Side-chain changes in a nanobody against a DUF4258 domain-containing protein

The target is a DUF4258 domain-containing protein, modelled with this sequence: MDPVILASARKHGIEDTDMLHAYRNPIRVFQADDLVMLIGADETGRLLEVGVVAGDGVEFIVHAMAARPRFLERP

The binder starts as this nanobody, numbered sequentially along the chain: DVQLVESGGGLVQPGGSLRLSCAASGFTSSLYGMGWFRQAPGKEREFIGAILLKIGLTYYAVSEKGRFTISRDNSKNTLYLQMNSLRPEDTAVYYCAAIDRGLFNWNSLESYDYWGQGTLVTVSS

Predicted complex (target, then binder):
């Protein structure tokens, strides 16, 4: 199923199509508790961080912005 | 501490289908992801696809283009790879692998901490 994009995800002005591109094509994942941060490129090649939570088979995009350095560093 | 055992490999005709299984045992509650790789003779091991165990999302190598599907059973201890429309170039040893860390590049070999011994798939007329 496609994710539900919440208003909180739009706070940094990332277009829905760019969020979805990164969501569908991540290269790096950070997982903590209930939050999964997906790191992927938008349609222009910029790296985004897209925060996802899940409940009852539905994924919610709750956060999206240009990827912060801590998510680009090696583990 | 985690053991992975693949099964279901064998000989199949071009155009056929095959489902591989990967049984995980040991301390599996610590795992963040599981994936499938393959290695054809004389080639490097290549990524097929993976599942994020916490949220159930699946991701695939671009080259697979909808022929392969990853799923898991309700216990989440068995990972499956459904392969359809098989071609001779799909002949390879198929490996199951698992990630035991919270930050990883899911399509990169170095992100996977545990590996199975592999199961051979031969696609031949």
């Amino acid at each position: 199923m496609d994710p539900v994009i919440l208003a909180s995800a739009r706070k940094h002005g990332i277009e829905d199509t760019d969020m979805l591109h990164a969501y569908r094509n991540p290269i790096r994942v950070f997982q903590a508790d209930d939050l999964v941060m997906l790191i992927g490129a938008d349609e222009t090649g910029r790296l985004l961080e897209v925060g996802v939570v899940a409940g009852d088979g539905v994924e919610f995009i709750v956060h999206a912005m240009a990827a912060r350095p801590r998510f680009l560093e090696r583990p | 501490d985690v053991q992975l055992v693949e099964s279901g490999g064998g000989l199949v005709q071009p155009g056929g289908s095959l489902r591989l299984s990967c049984a995980a045992s040991g301390f599996t509650s610590s795992l963040y992801g599981m994936g499938w790789f393959r290695q054809a003779p004389g080639k490097e091991r290549e990524f097929i696809g993976a599942i994020l165990l916490k949220i159930g999302l699946t991701y695939y190598a671009v080259s697979e283009k909808g022929r392969f599907t990853i799923s898991r059973d309700n216990s989440k201890n068995t990972l499956y790879l459904q392969m359809n429309s098989l071609r001779p170039e799909d002949t390879a040893v198929y490996y199951c692998a698992a990630i035991d860390r919270g930050l990883f590049n899911w399509n990169s070999l170095e992100s996977y901490d545990y590996w199975g011994q592999g199961t051979l798939v031969t696609v031949s007329s």

All structures and effects described here are computed predictions, and none has been confirmed by experiment.

The first mutant changes Leu103 to Val in the binder's CDR3, and predicted affinity stays about the same. Both side chains rest against target Arg28 and Phe30, so the smaller one appears to do the same job. Binder Trp106 loses its contact with target Val29 at no evident cost. The starting design remains the template, the design on which further changes are made.

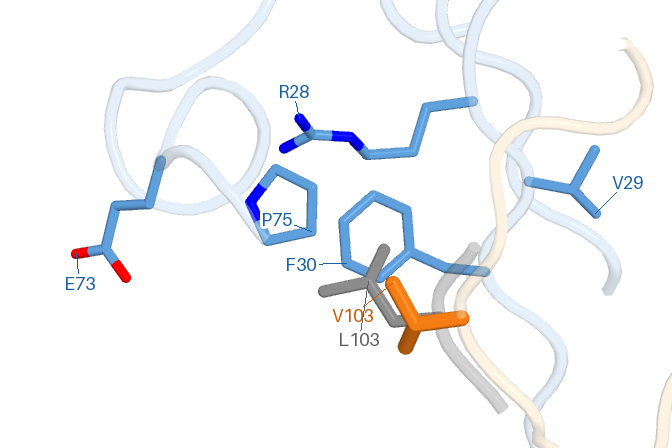
Leu103 to Val near target Arg28 and Phe30, with the old side chain in gray, the new one in orange and target residues in blue. In every panel, a dashed line is a polar contact in that particular model; only those that persist from model to model count as bonds in the text.

Changing Ile55 to Thr in CDR2 decreases predicted affinity. Isoleucine covers a hydrophobic patch formed by Val36, Val52 and Ala54 on the target's strands. Threonine is smaller and more polar, which probably suits that patch less well, but the mutant cannot be placed reliably and its contacts are unknown.

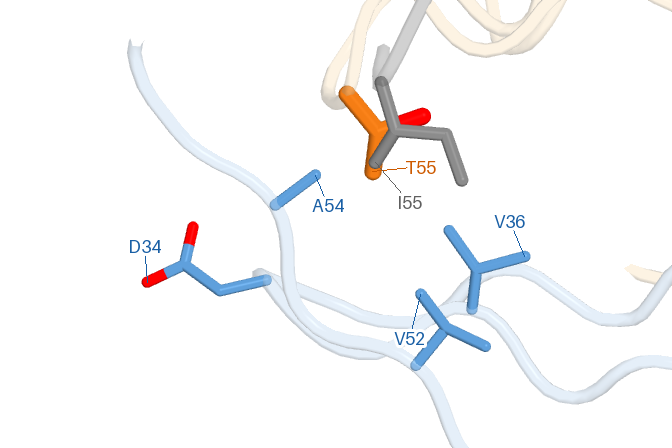
Ile55 to Thr, with target Val36, Val52 and Ala54.

Tyr59 to Glu, also in CDR2, is disfavored by the calculation. The tyrosine hydrogen-bonds to the backbone of target Tyr23 and lies against Arg24 and Pro26. Glutamate has neither the ring nor the hydroxyl donor, a plausible reason for the loss, although the modelled complex is too uncertain to confirm it.

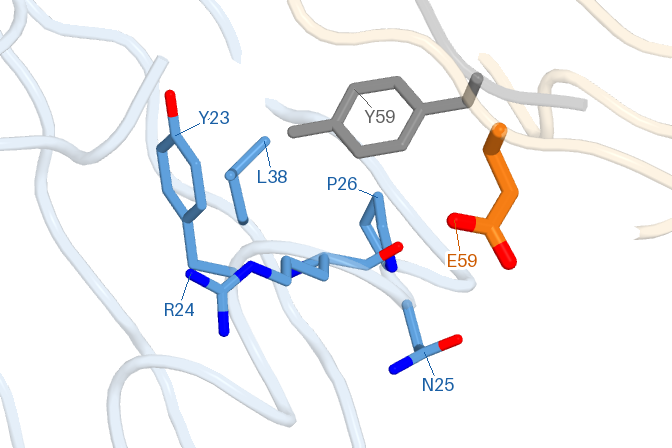
Tyr59 to Glu beside target Tyr23, Arg24 and Pro26.

With Leu57 to Ala in CDR2, predicted affinity is essentially unchanged. Leucine contacts target Tyr23 and Glu59, whereas alanine hardly reaches them, and binder Trp106 again loses touch with target Val29. These contacts seem to contribute little. The template keeps Leu57.

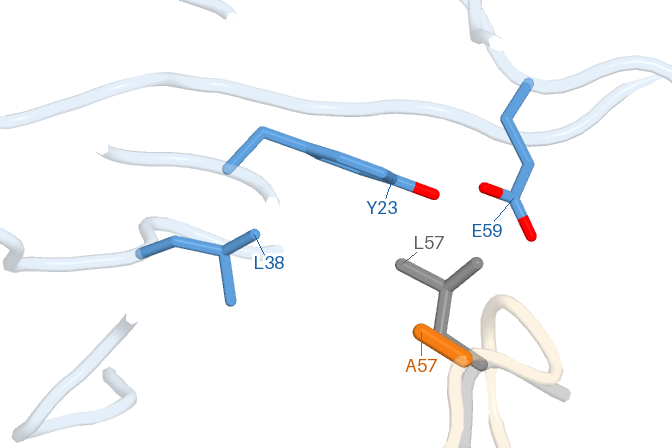
Leu57 to Ala, with target Tyr23, Leu38 and Glu59.

Gly102 to Lys in CDR3 increases predicted affinity. The main-chain hydrogen bond to target Gln31 persists, and the new side chain lies against target Phe30, while binder Asn105 stops packing against target Arg28. The gain plausibly comes from the hydrocarbon part of lysine covering aromatic surface that glycine cannot reach. This mutant becomes the template.

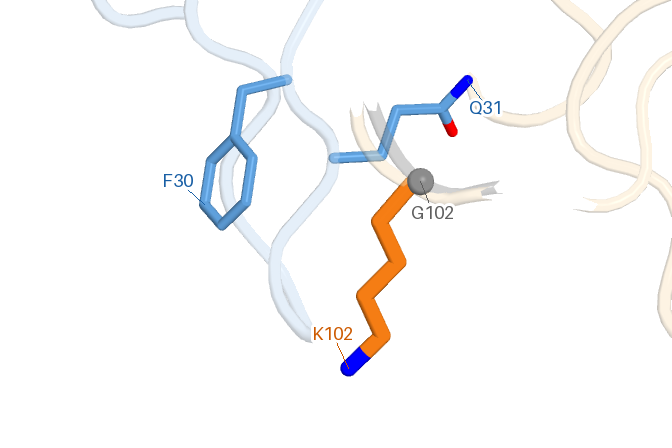
Gly102 to Lys next to target Phe30 and Gln31.

Changing Tyr59 to Asp in CDR2 lowers predicted affinity. The short aspartate only grazes target Pro26, giving up the hydrogen bond to Tyr23 and the contact with Arg24. Binder Leu57 picks up a contact with Pro26, evidently too little to compensate. Both acidic replacements fare poorly despite the nearby arginine, which suggests that this site rewards the ring and its hydrogen bond more than an opposite charge.

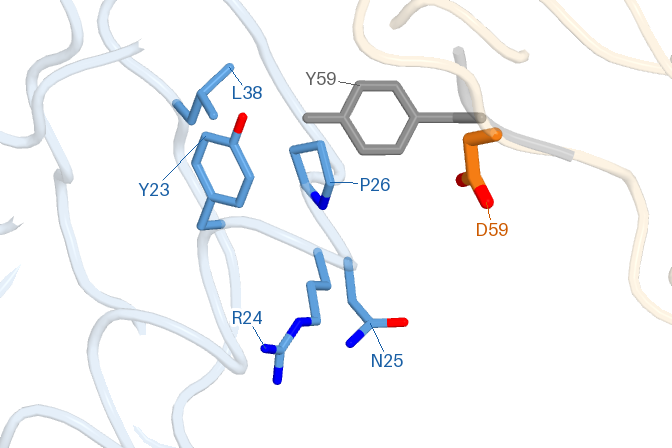
Tyr59 to Asp, with target Tyr23, Arg24 and Pro26.

Leu52 to Tyr in CDR2 is disfavored in the calculation. Leucine sits against target Val29, while tyrosine instead touches Gln31 and Val36 and hydrogen-bonds to Gln31. Elsewhere, binder Tyr32 loses its backbone hydrogen bond to Gln31, and binder Tyr59 loses its hold on target Tyr23 and Arg24. The larger ring seems to make its own contacts at the expense of more valuable ones.

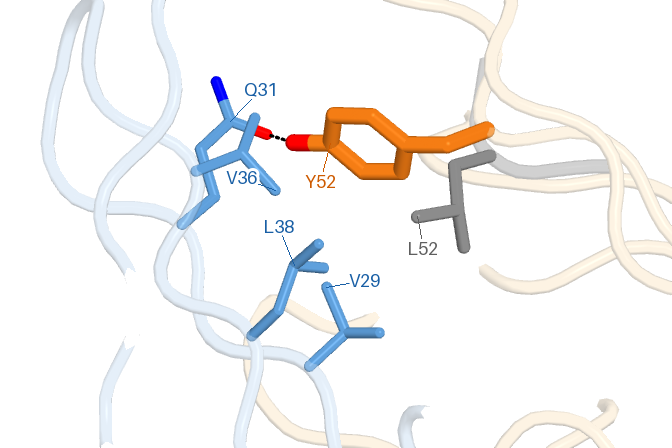
Leu52 to Tyr among target Val29, Gln31 and Val36.

When Tyr32 is changed to Thr in CDR1, predicted affinity increases sharply. Threonine still touches target Gln31, though the backbone hydrogen bond from this position is gone, as is the contact between binder Phe104 and Gln31. Meanwhile binder Lys54 gains a salt bridge with target Asp34. A smaller residue may let the neighboring loops settle differently, but the contacts of Thr32 itself do not explain so large a gain. The change is carried into the template.

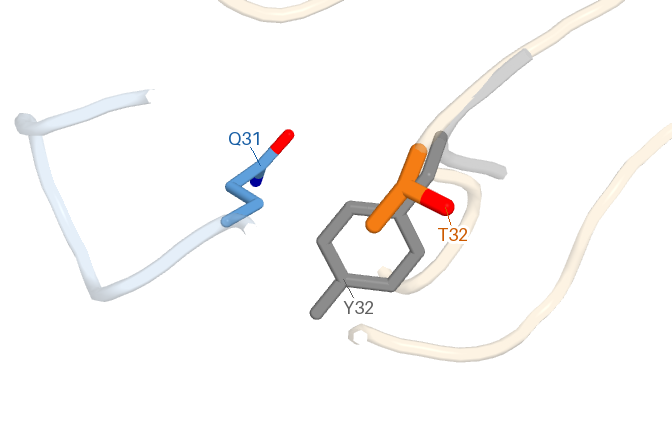
Tyr32 to Thr beside target Gln31.

The next mutant combines Lys54 to Asn with Ile55 to Met in CDR2, and predicted affinity falls steeply. Asparagine keeps the contact with target Gln31 and hydrogen-bonds to the backbone of Asp33, but lacks lysine's salt bridge to Asp34 and its contact with Val36. Methionine covers the same patch as isoleucine and also reaches target Val53. Either the lost charge or the more flexible side chain at 55 could be responsible, and this mutant cannot separate them.

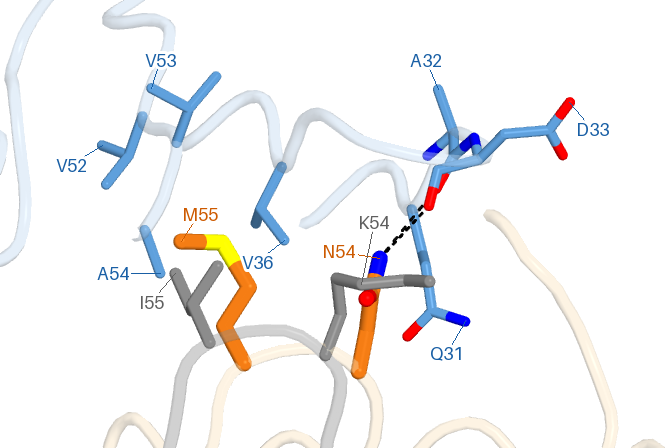
Lys54 to Asn and Ile55 to Met, with target Gln31, Asp33, Val36 and Val52 to Ala54.

Leu103 to Tyr in CDR3 is favored by the calculation. Tyrosine retains the contacts with target Arg28 and Phe30, extends to Phe71 and Pro75, and hydrogen-bonds to the backbone of Phe71 and Glu73. A ring with a polar tip appears well suited to bridging the target's strand and its C-terminal segment. Binder Asn105 trades its hydrogen bond to target Arg28 for packing against Arg28 and Pro75. Tyr103 joins the template.

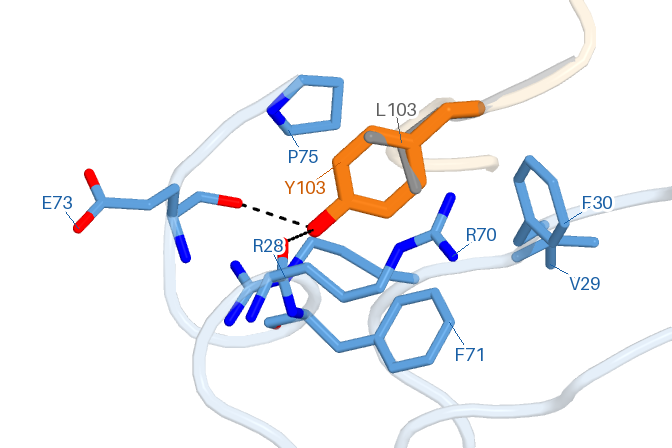
Leu103 to Tyr, with target Arg28, Phe30, Phe71, Glu73 and Pro75.

Thr32 to Tyr in CDR1, together with Lys102 to Pro in CDR3, greatly decreases predicted affinity. The contacts offer little explanation: residue 32 still touches target Gln31, residue 102 keeps its main-chain bond to Gln31, and binder Lys54 gains a hydrogen bond to the backbone of target Asp33. The earlier single change at 32 makes the returning tyrosine a likely contributor. Proline might also constrain the loop, but its own effect is unknown.

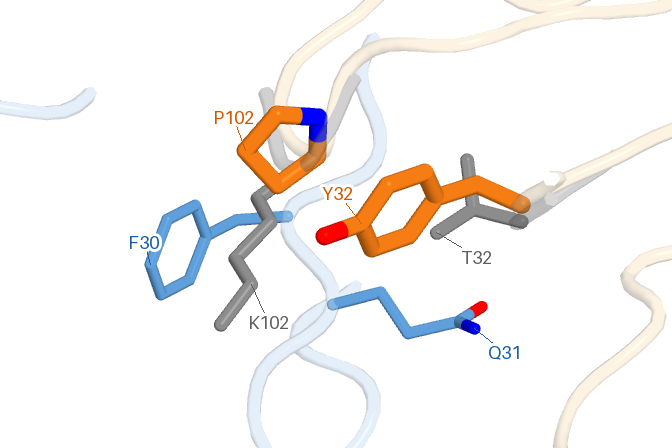
Thr32 to Tyr and Lys102 to Pro near target Phe30 and Gln31.

Leu52 to Ile in CDR2 leaves predicted affinity about level. Both isomers contact target Val29, so the site seems to accept either branching pattern in an aliphatic side chain of this size. Leu52 stays in the template.

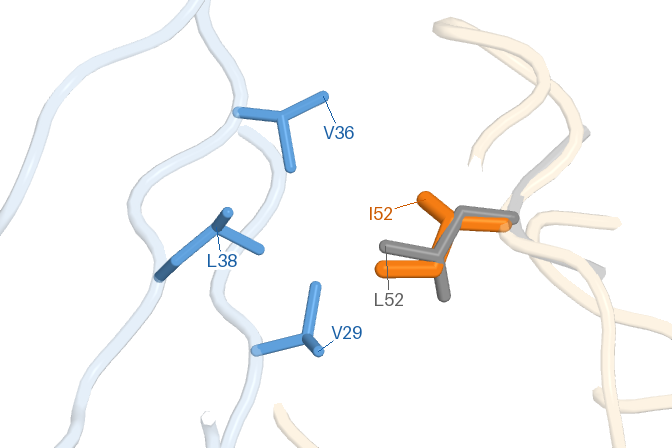
Leu52 to Ile, with target Val29, Val36 and Leu38.

With Tyr103 to Trp in CDR3, predicted affinity decreases. Tryptophan still meets target Phe30, Phe71 and Pro75, but loses the contact with Arg28 and the hydrogen bonds to the backbone of Phe71 and Glu73. Binder Asn105 switches from packing against Arg28 to hydrogen-bonding with it. Aromatic bulk alone apparently cannot replace tyrosine's shape and hydroxyl.

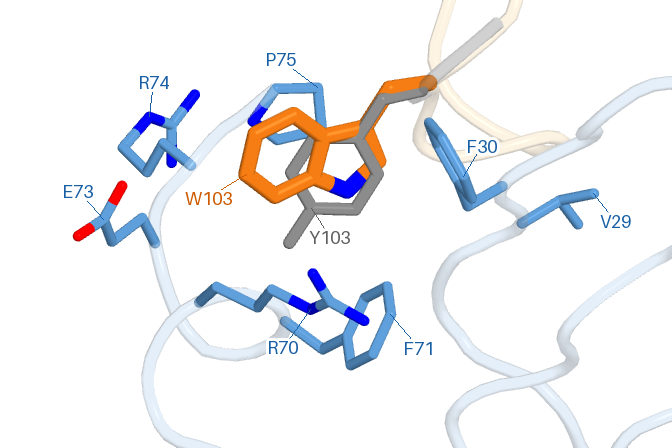
Tyr103 to Trp beside target Phe30, Phe71, Glu73 and Pro75.

Asn105 to Arg in CDR3 is disfavored by the calculation. Asparagine fits against target Arg28 and Pro75. Arginine keeps the Pro75 contact but brings its positive charge close to that of Arg28, so repulsion is the likely cause.

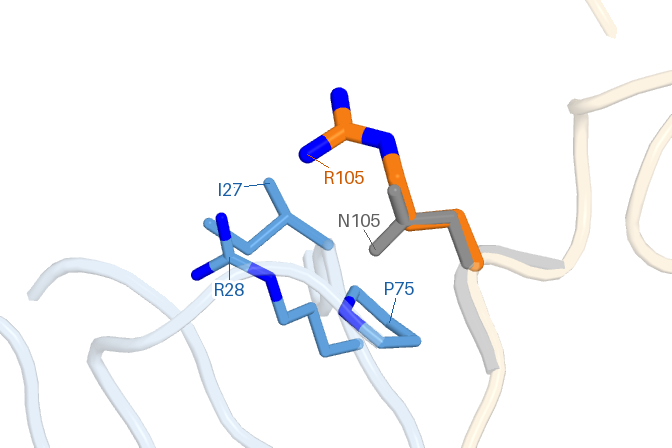
Asn105 to Arg, with target Ile27, Arg28 and Pro75.

Changing Tyr103 to Arg in CDR3 produces a large drop in predicted affinity. Of tyrosine's partners on the target only Phe30 remains, and the hydrogen bonds to the C-terminal segment disappear. Binder Asn105 regains its hydrogen bond to target Arg28 but no longer packs against Arg28 or Pro75. The lost contacts probably account for much of the drop, and a positive charge near the target's arginines may add to it.

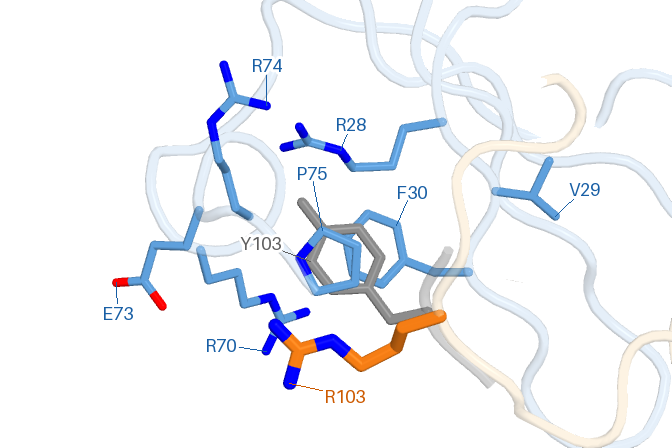
Tyr103 to Arg among target Arg28, Phe30, Arg70 and Arg74.

Lys102 to Arg and Trp106 to Leu, made together in CDR3, increase predicted affinity. In the template, Lys102 by now makes only its main-chain bond to target Gln31. Arginine keeps that bond, adds hydrogen bonds to the backbone of Gln31 and Ala32, and forms a salt bridge with Asp33. Leucine gives up tryptophan's hydrogen bond to target Pro26 and its packing against Pro26 and Ile27, and instead pairs its backbone with that of Ile27. Binder Lys54 gains a hydrogen bond to the Asp33 backbone, and binder Asn105 exchanges packing for a hydrogen bond with target Arg28. Both the salt bridge and the longer backbone pairing could help, so neither change can take the credit alone. Both are kept.

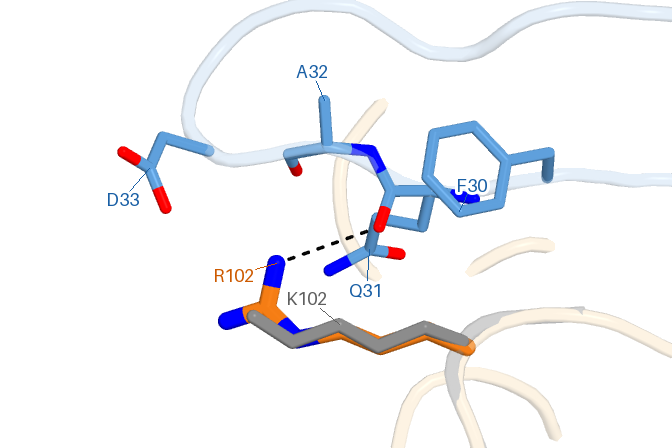
Lys102 to Arg, with target Phe30, Gln31, Ala32 and Asp33.

This last mutant is the best design of the series, differing from the start by Tyr32 to Thr, Gly102 to Arg, Leu103 to Tyr and Trp106 to Leu. Its predicted affinity is far higher than that of the starting nanobody, and its interface is modelled with confidence.

Its sequence is: DVQLVESGGGLVQPGGSLRLSCAASGFTSSLTGMGWFRQAPGKEREFIGAILLKIGLTYYAVSEKGRFTISRDNSKNTLYLQMNSLRPEDTAVYYCAAIDRRYFNLNSLESYDYWGQGTLVTVSS

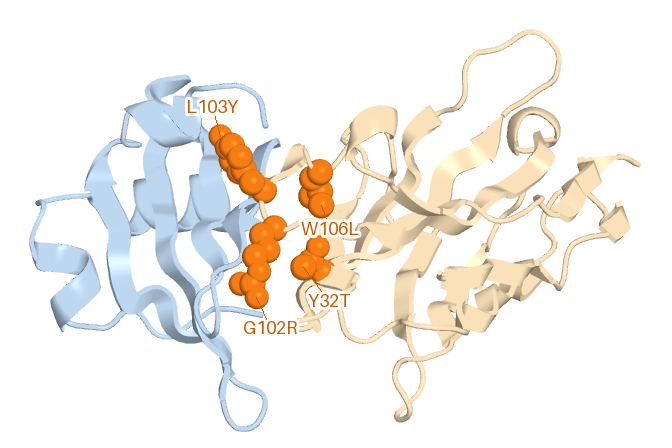
The whole final complex, with the target in pale blue, the binder in pale orange and the side chains that differ from the start as orange spheres.

Against this target, the predictions favor a CDR3 whose backbone at 102, 104 and 106 pairs with the target strand at Gln31, Val29 and Ile27. Tyrosine is the best residue tried at 103, apparently because it both packs against the target and hydrogen-bonds to its C-terminal backbone. A long basic side chain is favored at 102, and the best design combines arginine there with leucine at 106. In CDR1, the small Thr32 is strongly preferred to tyrosine. In CDR2, the calculation favors leucine or isoleucine at 52, Tyr59 against the target's Tyr23 to Pro26 segment, and Lys54 kept together with Ile55, the former facing the acidic loop and the latter the hydrophobic patch. Position 57 tolerates alanine.

The predictions argue against tyrosine at 32 or 52, threonine at 55, acidic residues at 59, tryptophan at 103, and the combination of Asn54 with Met55. Positive charge seems to depend on its placement: it suits binder positions near target Asp33 and Asp34, but is disfavored at 103 and 105, close to target Arg28.